Mutations in a minibinder against a YgiT-type zinc finger protein

The target is a bacterial YgiT-type zinc finger protein.

Target sequence: MYGYRCEFCEGTVTPKKVSREAFKHKKGFIILEDIIIGVCDACGSRYYSADILHAVNAIANGTKPFERIEKIPVAHLSAS

Starting binder sequence: NKEEFVRVANERADKIMRYVDERGIVTAGELEIYMLITQADLYDSAREMARLLEEMIEELRSKASKRVLEIAEELYRELKRLAQ

Structure prediction before any mutation:
Amino acid sequence: MYGYRCEFCEGTVTPKKVSREAFKHKKGFIILEDIIIGVCDACGSRYYSADILHAVNAIANGTKPFERIEKIPVAHLSAS
Amino acid sequence: NKEEFVRVANERADKIMRYVDERGIVTAGELEIYMLITQADLYDSAREMARLLEEMIEELRSKASKRVLEIAEELYRELKRLAQ
């Protein structure tokens, strides 16, 4: 999973532990906490294991439970 | 019709997932493409989905593998056919 060559540059994809990673889908965001991802040490491209995609997809389609829902601030911008 | 373009989209999402499973990894760009495709039932029409898919393919051409882009382009062509 890690230590492989980046697909987009000459860098190396190395492991990085992240406390939160957000995955956008049409109905909002799914956040996975405390996961390890791959990050290219040169260009910063992000890589995920296939298991992460399976988990995100399952949460999005309702076949895997999530722990909690967080509120997202919403505002209109006013010129001053 | 909606049922038809959703079925076609799901078939392509399955192809992408099989490819991801073979590699064991997926890029952020490929994940974005997959998530758009697997949420086909949320779009109003094949024309709307094709437009969004075309934009995403162009944006992510340098951020996804050739195989995933080929599958997305196949879906794009099928959506355009269904939109006629």

All structures and effects described here are computed predictions, and none is measured.

The first design carries Thr27Ile, and predicted binding goes up. On the binder's strand, Thr27 rests against target Phe8 and Tyr47. Isoleucine keeps both and also reaches target Glu7, while binder Ala28 gains contact with target Arg46. A branched hydrocarbon probably suits this aromatic patch better than a hydroxyl does. This design becomes the reference, the best so far, on which each new design is built and against which it is judged.

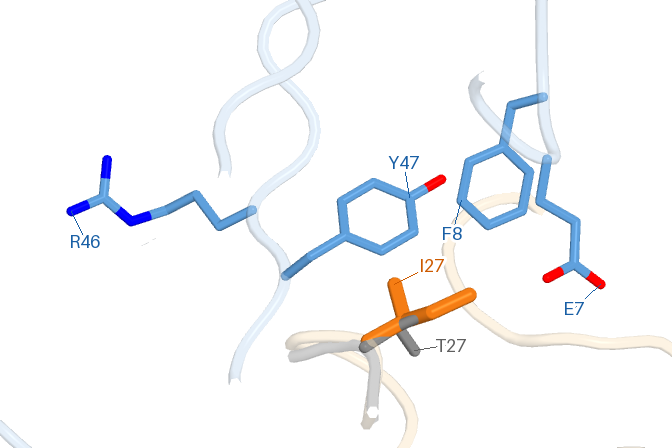
Thr27Ile, with the old side chain gray, the new one orange, and target Glu7, Phe8, Arg46 and Tyr47 blue. Throughout, dashed lines are the polar contacts of just the one model drawn; the text counts only contacts that most of the models share.

There is reason to expect that Ser65Pro weakens binding. This loop serine only grazes target Glu7. Proline lies against it, and binder Glu30 no longer sits close to that like charge. Neither change explains the loss, though proline may strain the loop. Ser65 stays.

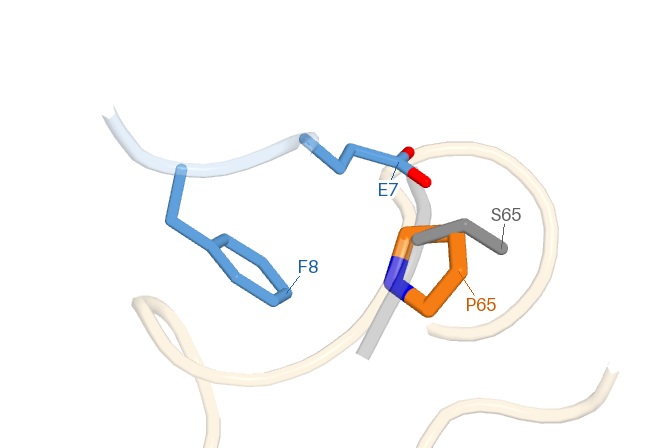
Ser65Pro near target Glu7 and Phe8.

Carrying Arg23Glu, the binder is predicted to attach about as firmly as before. Its first helix loses a salt bridge to target Glu7. Elsewhere, binder Gln39 gains hydrogen bonds to target His25 and the Lys26 backbone, and binder Tyr43 meets that lysine, which may compensate. The reference keeps Arg23.

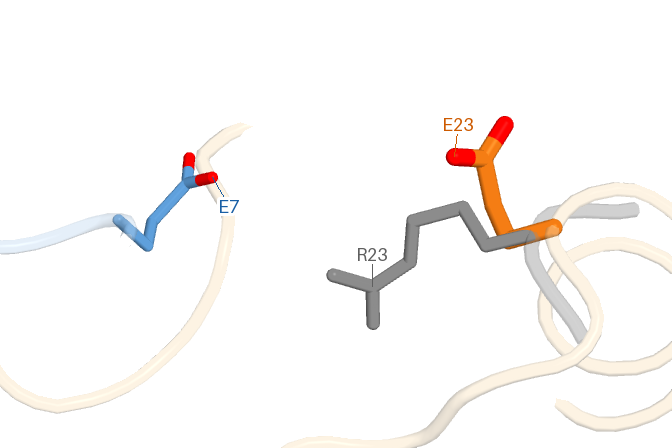
Arg23Glu with target Glu7.

Ile27Ser is a probable impairment in the predictions. Serine still touches target Phe8 and Tyr47 but loses Glu7. Small and polar, it presumably covers less of the aromatic patch, and isoleucine is retained.

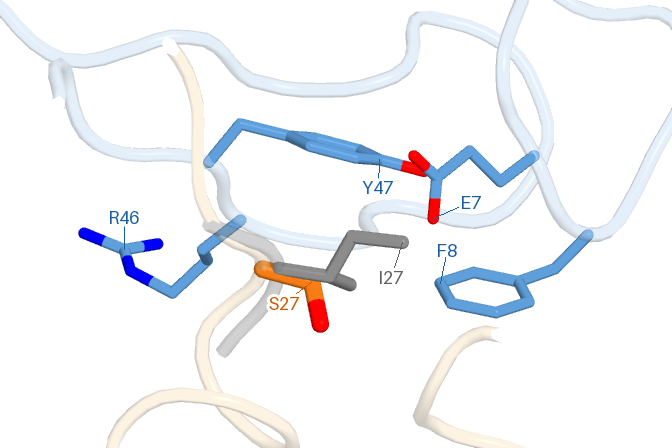
Ile27Ser among target Glu7, Phe8, Arg46 and Tyr47.

With Ser65Asp present, the binder's hold is expected to loosen. Aspartate puts a negative charge near target Glu7, where repulsion is plausible. Since proline also fares worse, this loop position may prefer a residue that is both neutral and flexible. The reference is unchanged.

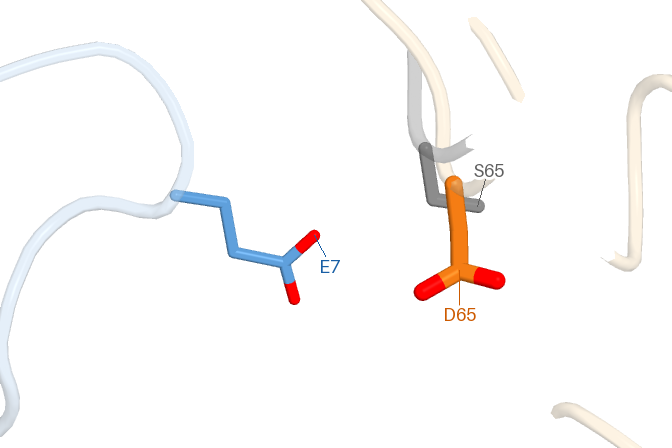
Ser65Asp beside target Glu7.

With Gln39Ile, predicted binding drops sharply. In the reference, Gln39 on the second helix lies against target Lys26. The mutant cannot be placed reliably on the target, so its contacts are unknown. A long, polar side chain may suit this target loop better than a branched hydrocarbon, and glutamine stays.

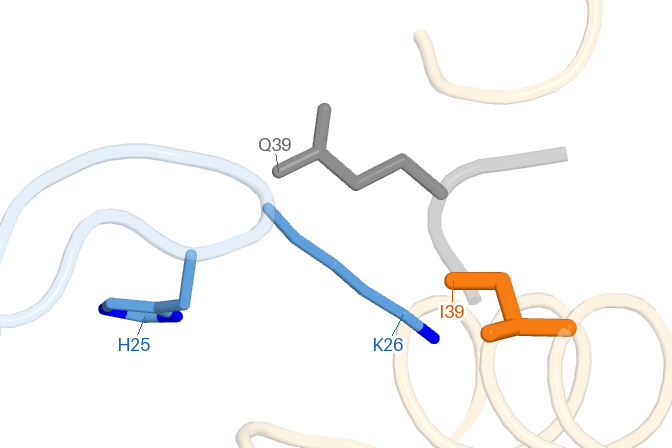
Gln39Ile laid onto the reference pose, with target His25 and Lys26.

Tyr34Ser can be expected to make binding much weaker. Tyr34 extends from the second helix across target Leu53 and Asn57. With serine, no dependable bound arrangement emerges, perhaps because so short a side chain cannot replace the ring's broad surface. The mutation is dropped.

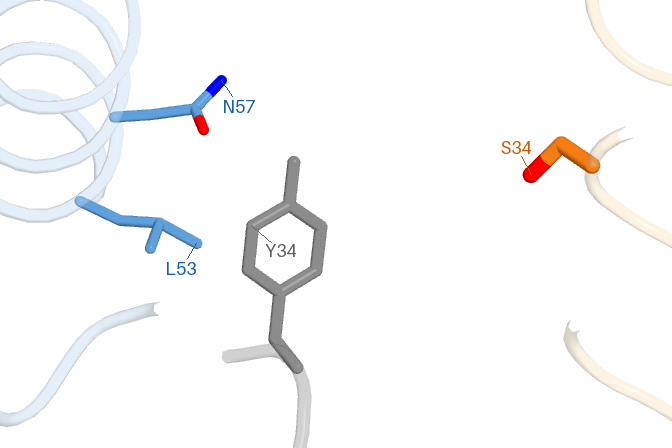
Tyr34Ser superimposed on the reference pose, with target Leu53 and Asn57.

Carrying Asp21Pro, the binder is predicted to attach far less firmly. Asp21 hydrogen-bonds to target His54, while the mutant's placement is uncertain. Proline lacks the carboxylate and probably also disrupts the first helix, since it has no backbone amide hydrogen. Asp21 remains.

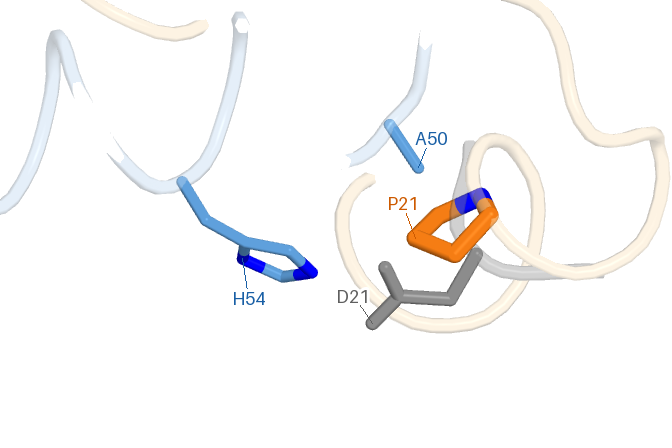
Asp21Pro near target Ala50 and His54.

Ile27Arg + Thr38Tyr is computed to be a large impairment. Arg27 keeps the contacts with target Glu7, Phe8 and Tyr47 and adds a salt bridge to Glu7. On the second helix, Thr38 only brushes target Lys26, whereas Tyr38 hydrogen-bonds to target Asn57 and Asn61. These added bonds do not explain the loss, and neither mutation can be blamed alone. Both are discarded.

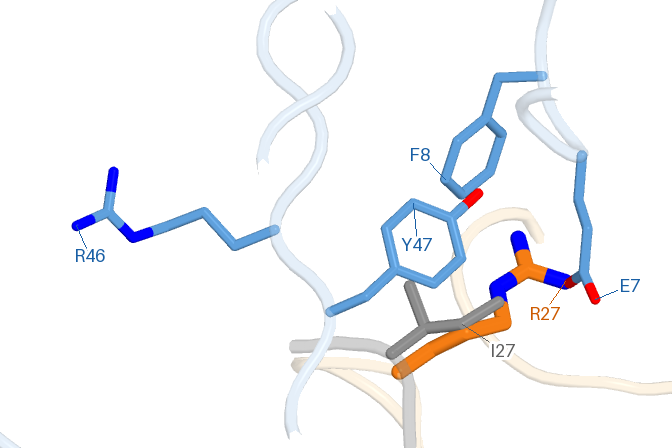
Ile27Arg among target Glu7, Phe8, Arg46 and Tyr47.

When Gly24Ala + Tyr34Gln is present, the modelled hold loosens greatly. In the reference, loop residue Gly24 makes a backbone hydrogen bond with target Ala50, and Tyr34 covers target Leu53 and Asn57. The mutant has no trustworthy position on the target. The added methyl may crowd the loop, the ring may be missed, or both. The reference stands.

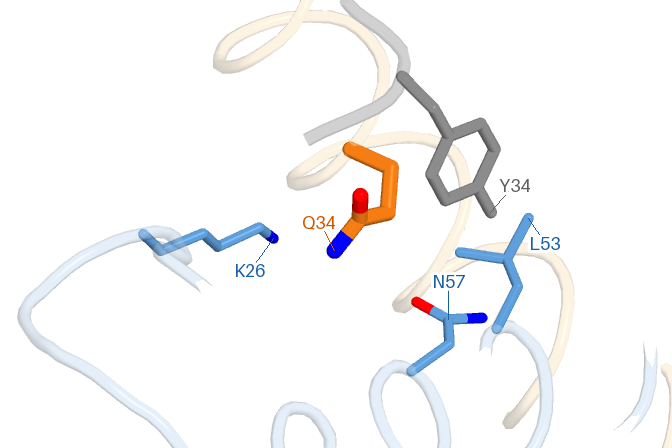
Tyr34Gln laid onto the reference pose, with target Lys26, Leu53 and Asn57.

For Val20Phe + Ser65Tyr, predicted binding falls steeply. Val20 on the first helix fits against target Ala50 and Leu53, and Ser65 skims target Glu7. How the mutant docks is unclear. Either ring could be too bulky for its site, and neither is kept.

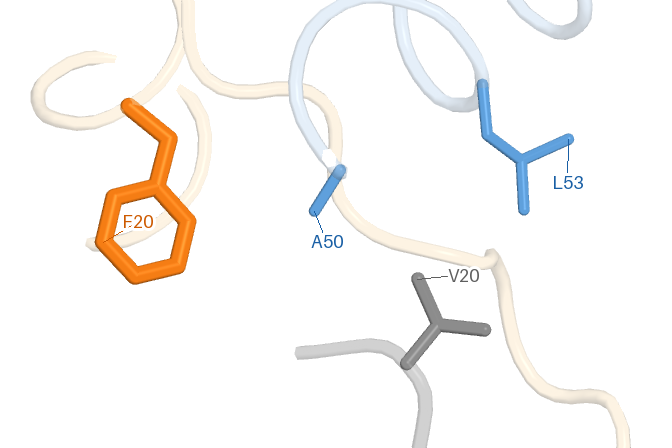
Val20Phe overlaid on the reference pose, with target Ala50 and Leu53.

There is reason to expect that Ile25Arg strengthens binding. On the strand, Ile25 leans on target Tyr4. Arginine preserves that contact and adds a salt bridge to target Glu7, while binder Gln39 gains a hydrogen bond to the target's Lys26 backbone. Arginine's long stem seems to do the packing while its tip pairs with the acid. This design becomes the reference.

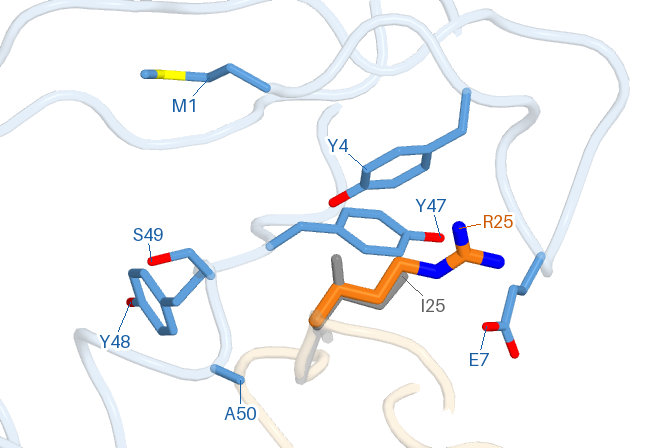
Ile25Arg with target residues including Met1, Tyr4, Glu7 and Tyr47.

Carrying Tyr43Phe, the binder is expected to attach with about equal firmness. Either ring at this loop position rests on target Lys26, suggesting that the hydroxyl contributes little. The reference keeps tyrosine.

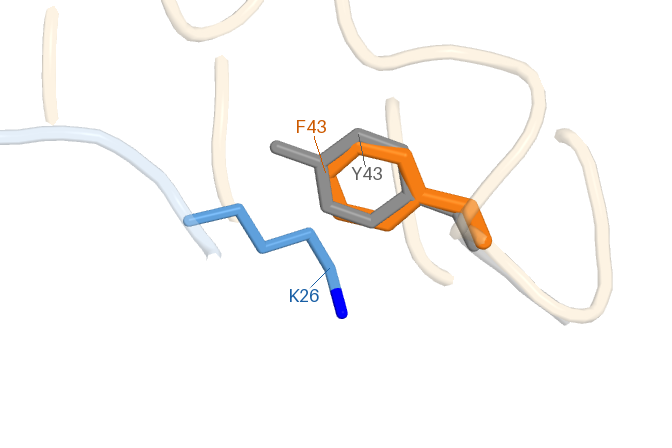
Tyr43Phe beside target Lys26.

Thr38Ala + Ala64Val is predicted to be an improvement. Both before and after, helix position 38 makes only glancing contact with target Asn57, as does loop position 64 with target Phe8. Binder Met35, however, now meets target Asn57. A subtle repacking may be responsible, but neither mutation can be credited alone. Both enter the reference.

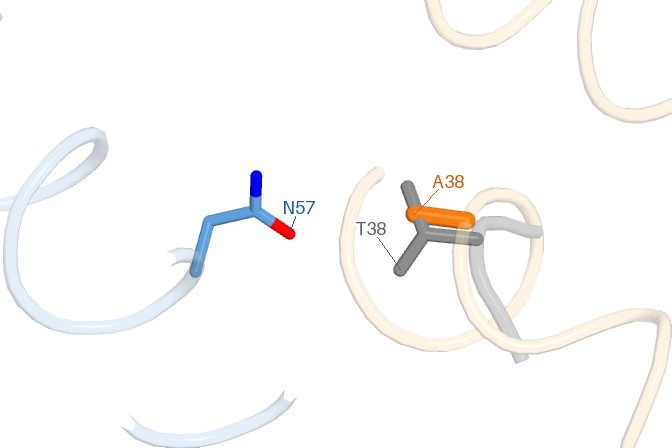
Thr38Ala near target Asn57.

With Val26Pro present, the binder's hold is expected to loosen greatly. Proline retains valine's backbone hydrogen bond to target Tyr48 and its packing against Tyr48 and Leu53, and adds target Ser49. Yet target Ala50 loses both its contact with binder Val20 and its backbone bond to binder Gly24. Proline probably distorts the strand and adjoining loop, and valine stays.

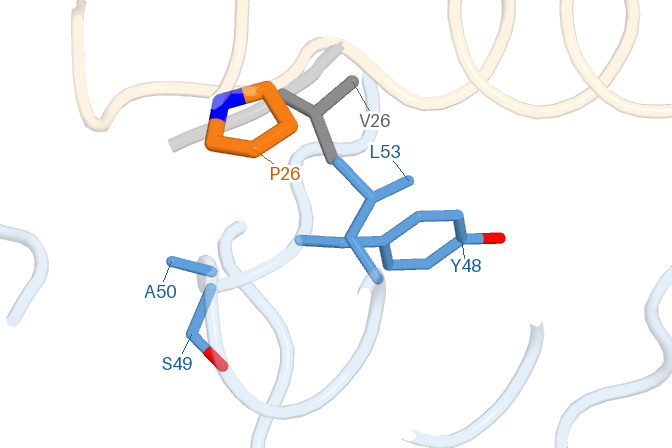
Val26Pro with target Tyr48, Ser49, Ala50 and Leu53.

With Met17Ser, computed binding goes down a long way. Met17 on the first helix lies across target Leu53 and His54, whereas serine finds no lasting partner. The binder shifts, and its Ile27 loses target Glu7. The long, nonpolar methionine appears to anchor the binder's orientation, and it is retained.

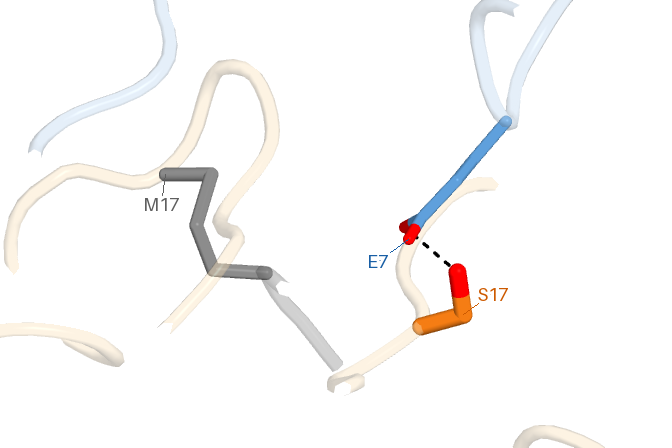
Met17Ser with the old binder laid onto the new pose, showing target Glu7.

Ile27Phe can be expected to make binding far weaker. Phenylalanine touches target Glu7, Phe8 and Tyr47 just as isoleucine does, so the contacts alone offer no explanation. Together with threonine and serine, it suggests a site fitted to a medium-sized nonpolar side chain. Ile27 stays.

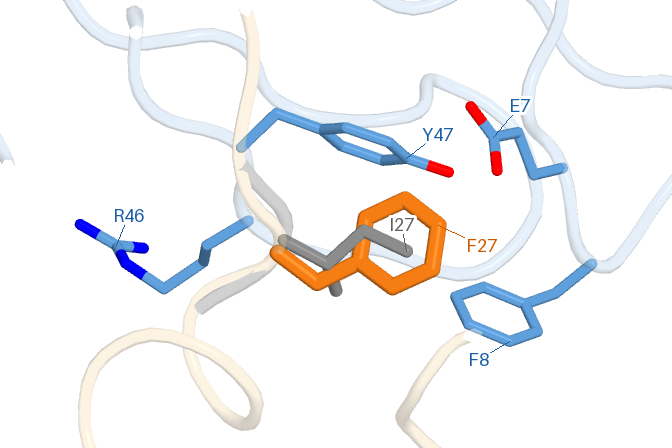
Ile27Phe among target Glu7, Phe8, Arg46 and Tyr47.

Carrying Arg23Leu + Leu42Phe, the binder is predicted to attach much less firmly. In the reference, Arg23 pairs with target Glu7, and Leu42 on the second helix meets target Lys26 and Lys27. No reliable complex emerges for the mutant. The earlier tolerance of Arg23Glu casts some suspicion on Phe42, but that was a different substitution in a different reference, so the cause stays open. Neither mutation is kept.

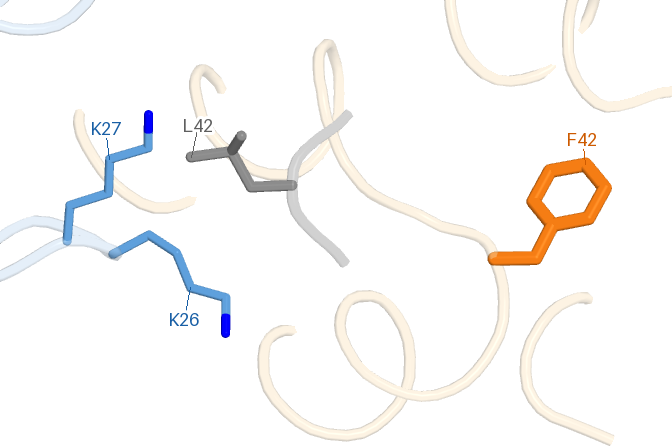
Leu42Phe superimposed on the reference pose, with target Lys26 and Lys27.

The best design overall carries Ile25Arg + Thr27Ile + Thr38Ala + Ala64Val. Its predicted binding is far better than that of the starting binder, and its interface is modelled with confidence.

Final binder sequence: NKEEFVRVANERADKIMRYVDERGRVIAGELEIYMLIAQADLYDSAREMARLLEEMIEELRSKVSKRVLEIAEELYRELKRLAQ

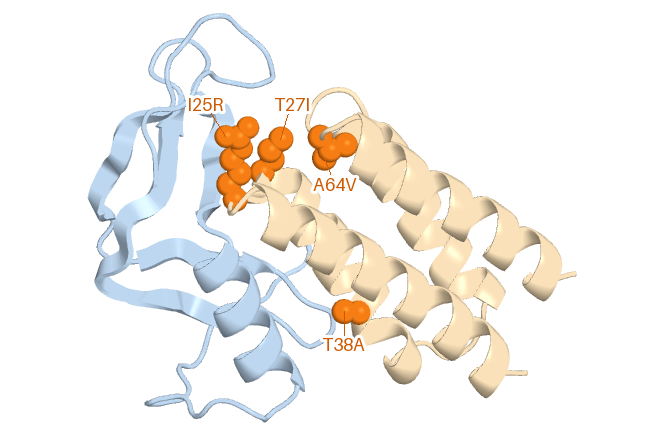
The final complex, with the target pale blue, the binder pale orange, and side chains that differ from the start as orange spheres.

The predictions favor a binder whose Gly24, Val26 and Ala28 form backbone hydrogen bonds with target Ala50, Tyr48 and Arg46, respectively. Along this stretch, position 27 does best with a medium, branched hydrocarbon against target Phe8 and Tyr47. Position 25 benefits from a long, positive side chain that reaches both Tyr4 and Glu7 on the target.

They also favor covering target Leu53 with the nonpolar surfaces of binder Met17, Val20, Val26, Leu31 and Tyr34. Polar partners complete the interface, with binder Asp21 facing target His54 and binder Gln39 facing target His25 and Lys26. Binder Ala38 and Val64 are favored as a pair, and position 43 accepts either tyrosine or phenylalanine.

The predictions argue against proline at binder positions 21, 26 and 65, shrinking Met17 or Tyr34 to serine, isoleucine at 39, aspartate at 65, and either a small polar or a bulky aromatic residue at 27. Extra contacts alone do not ensure better predicted binding, and they appear most useful when the existing backbone pairing and packing are preserved.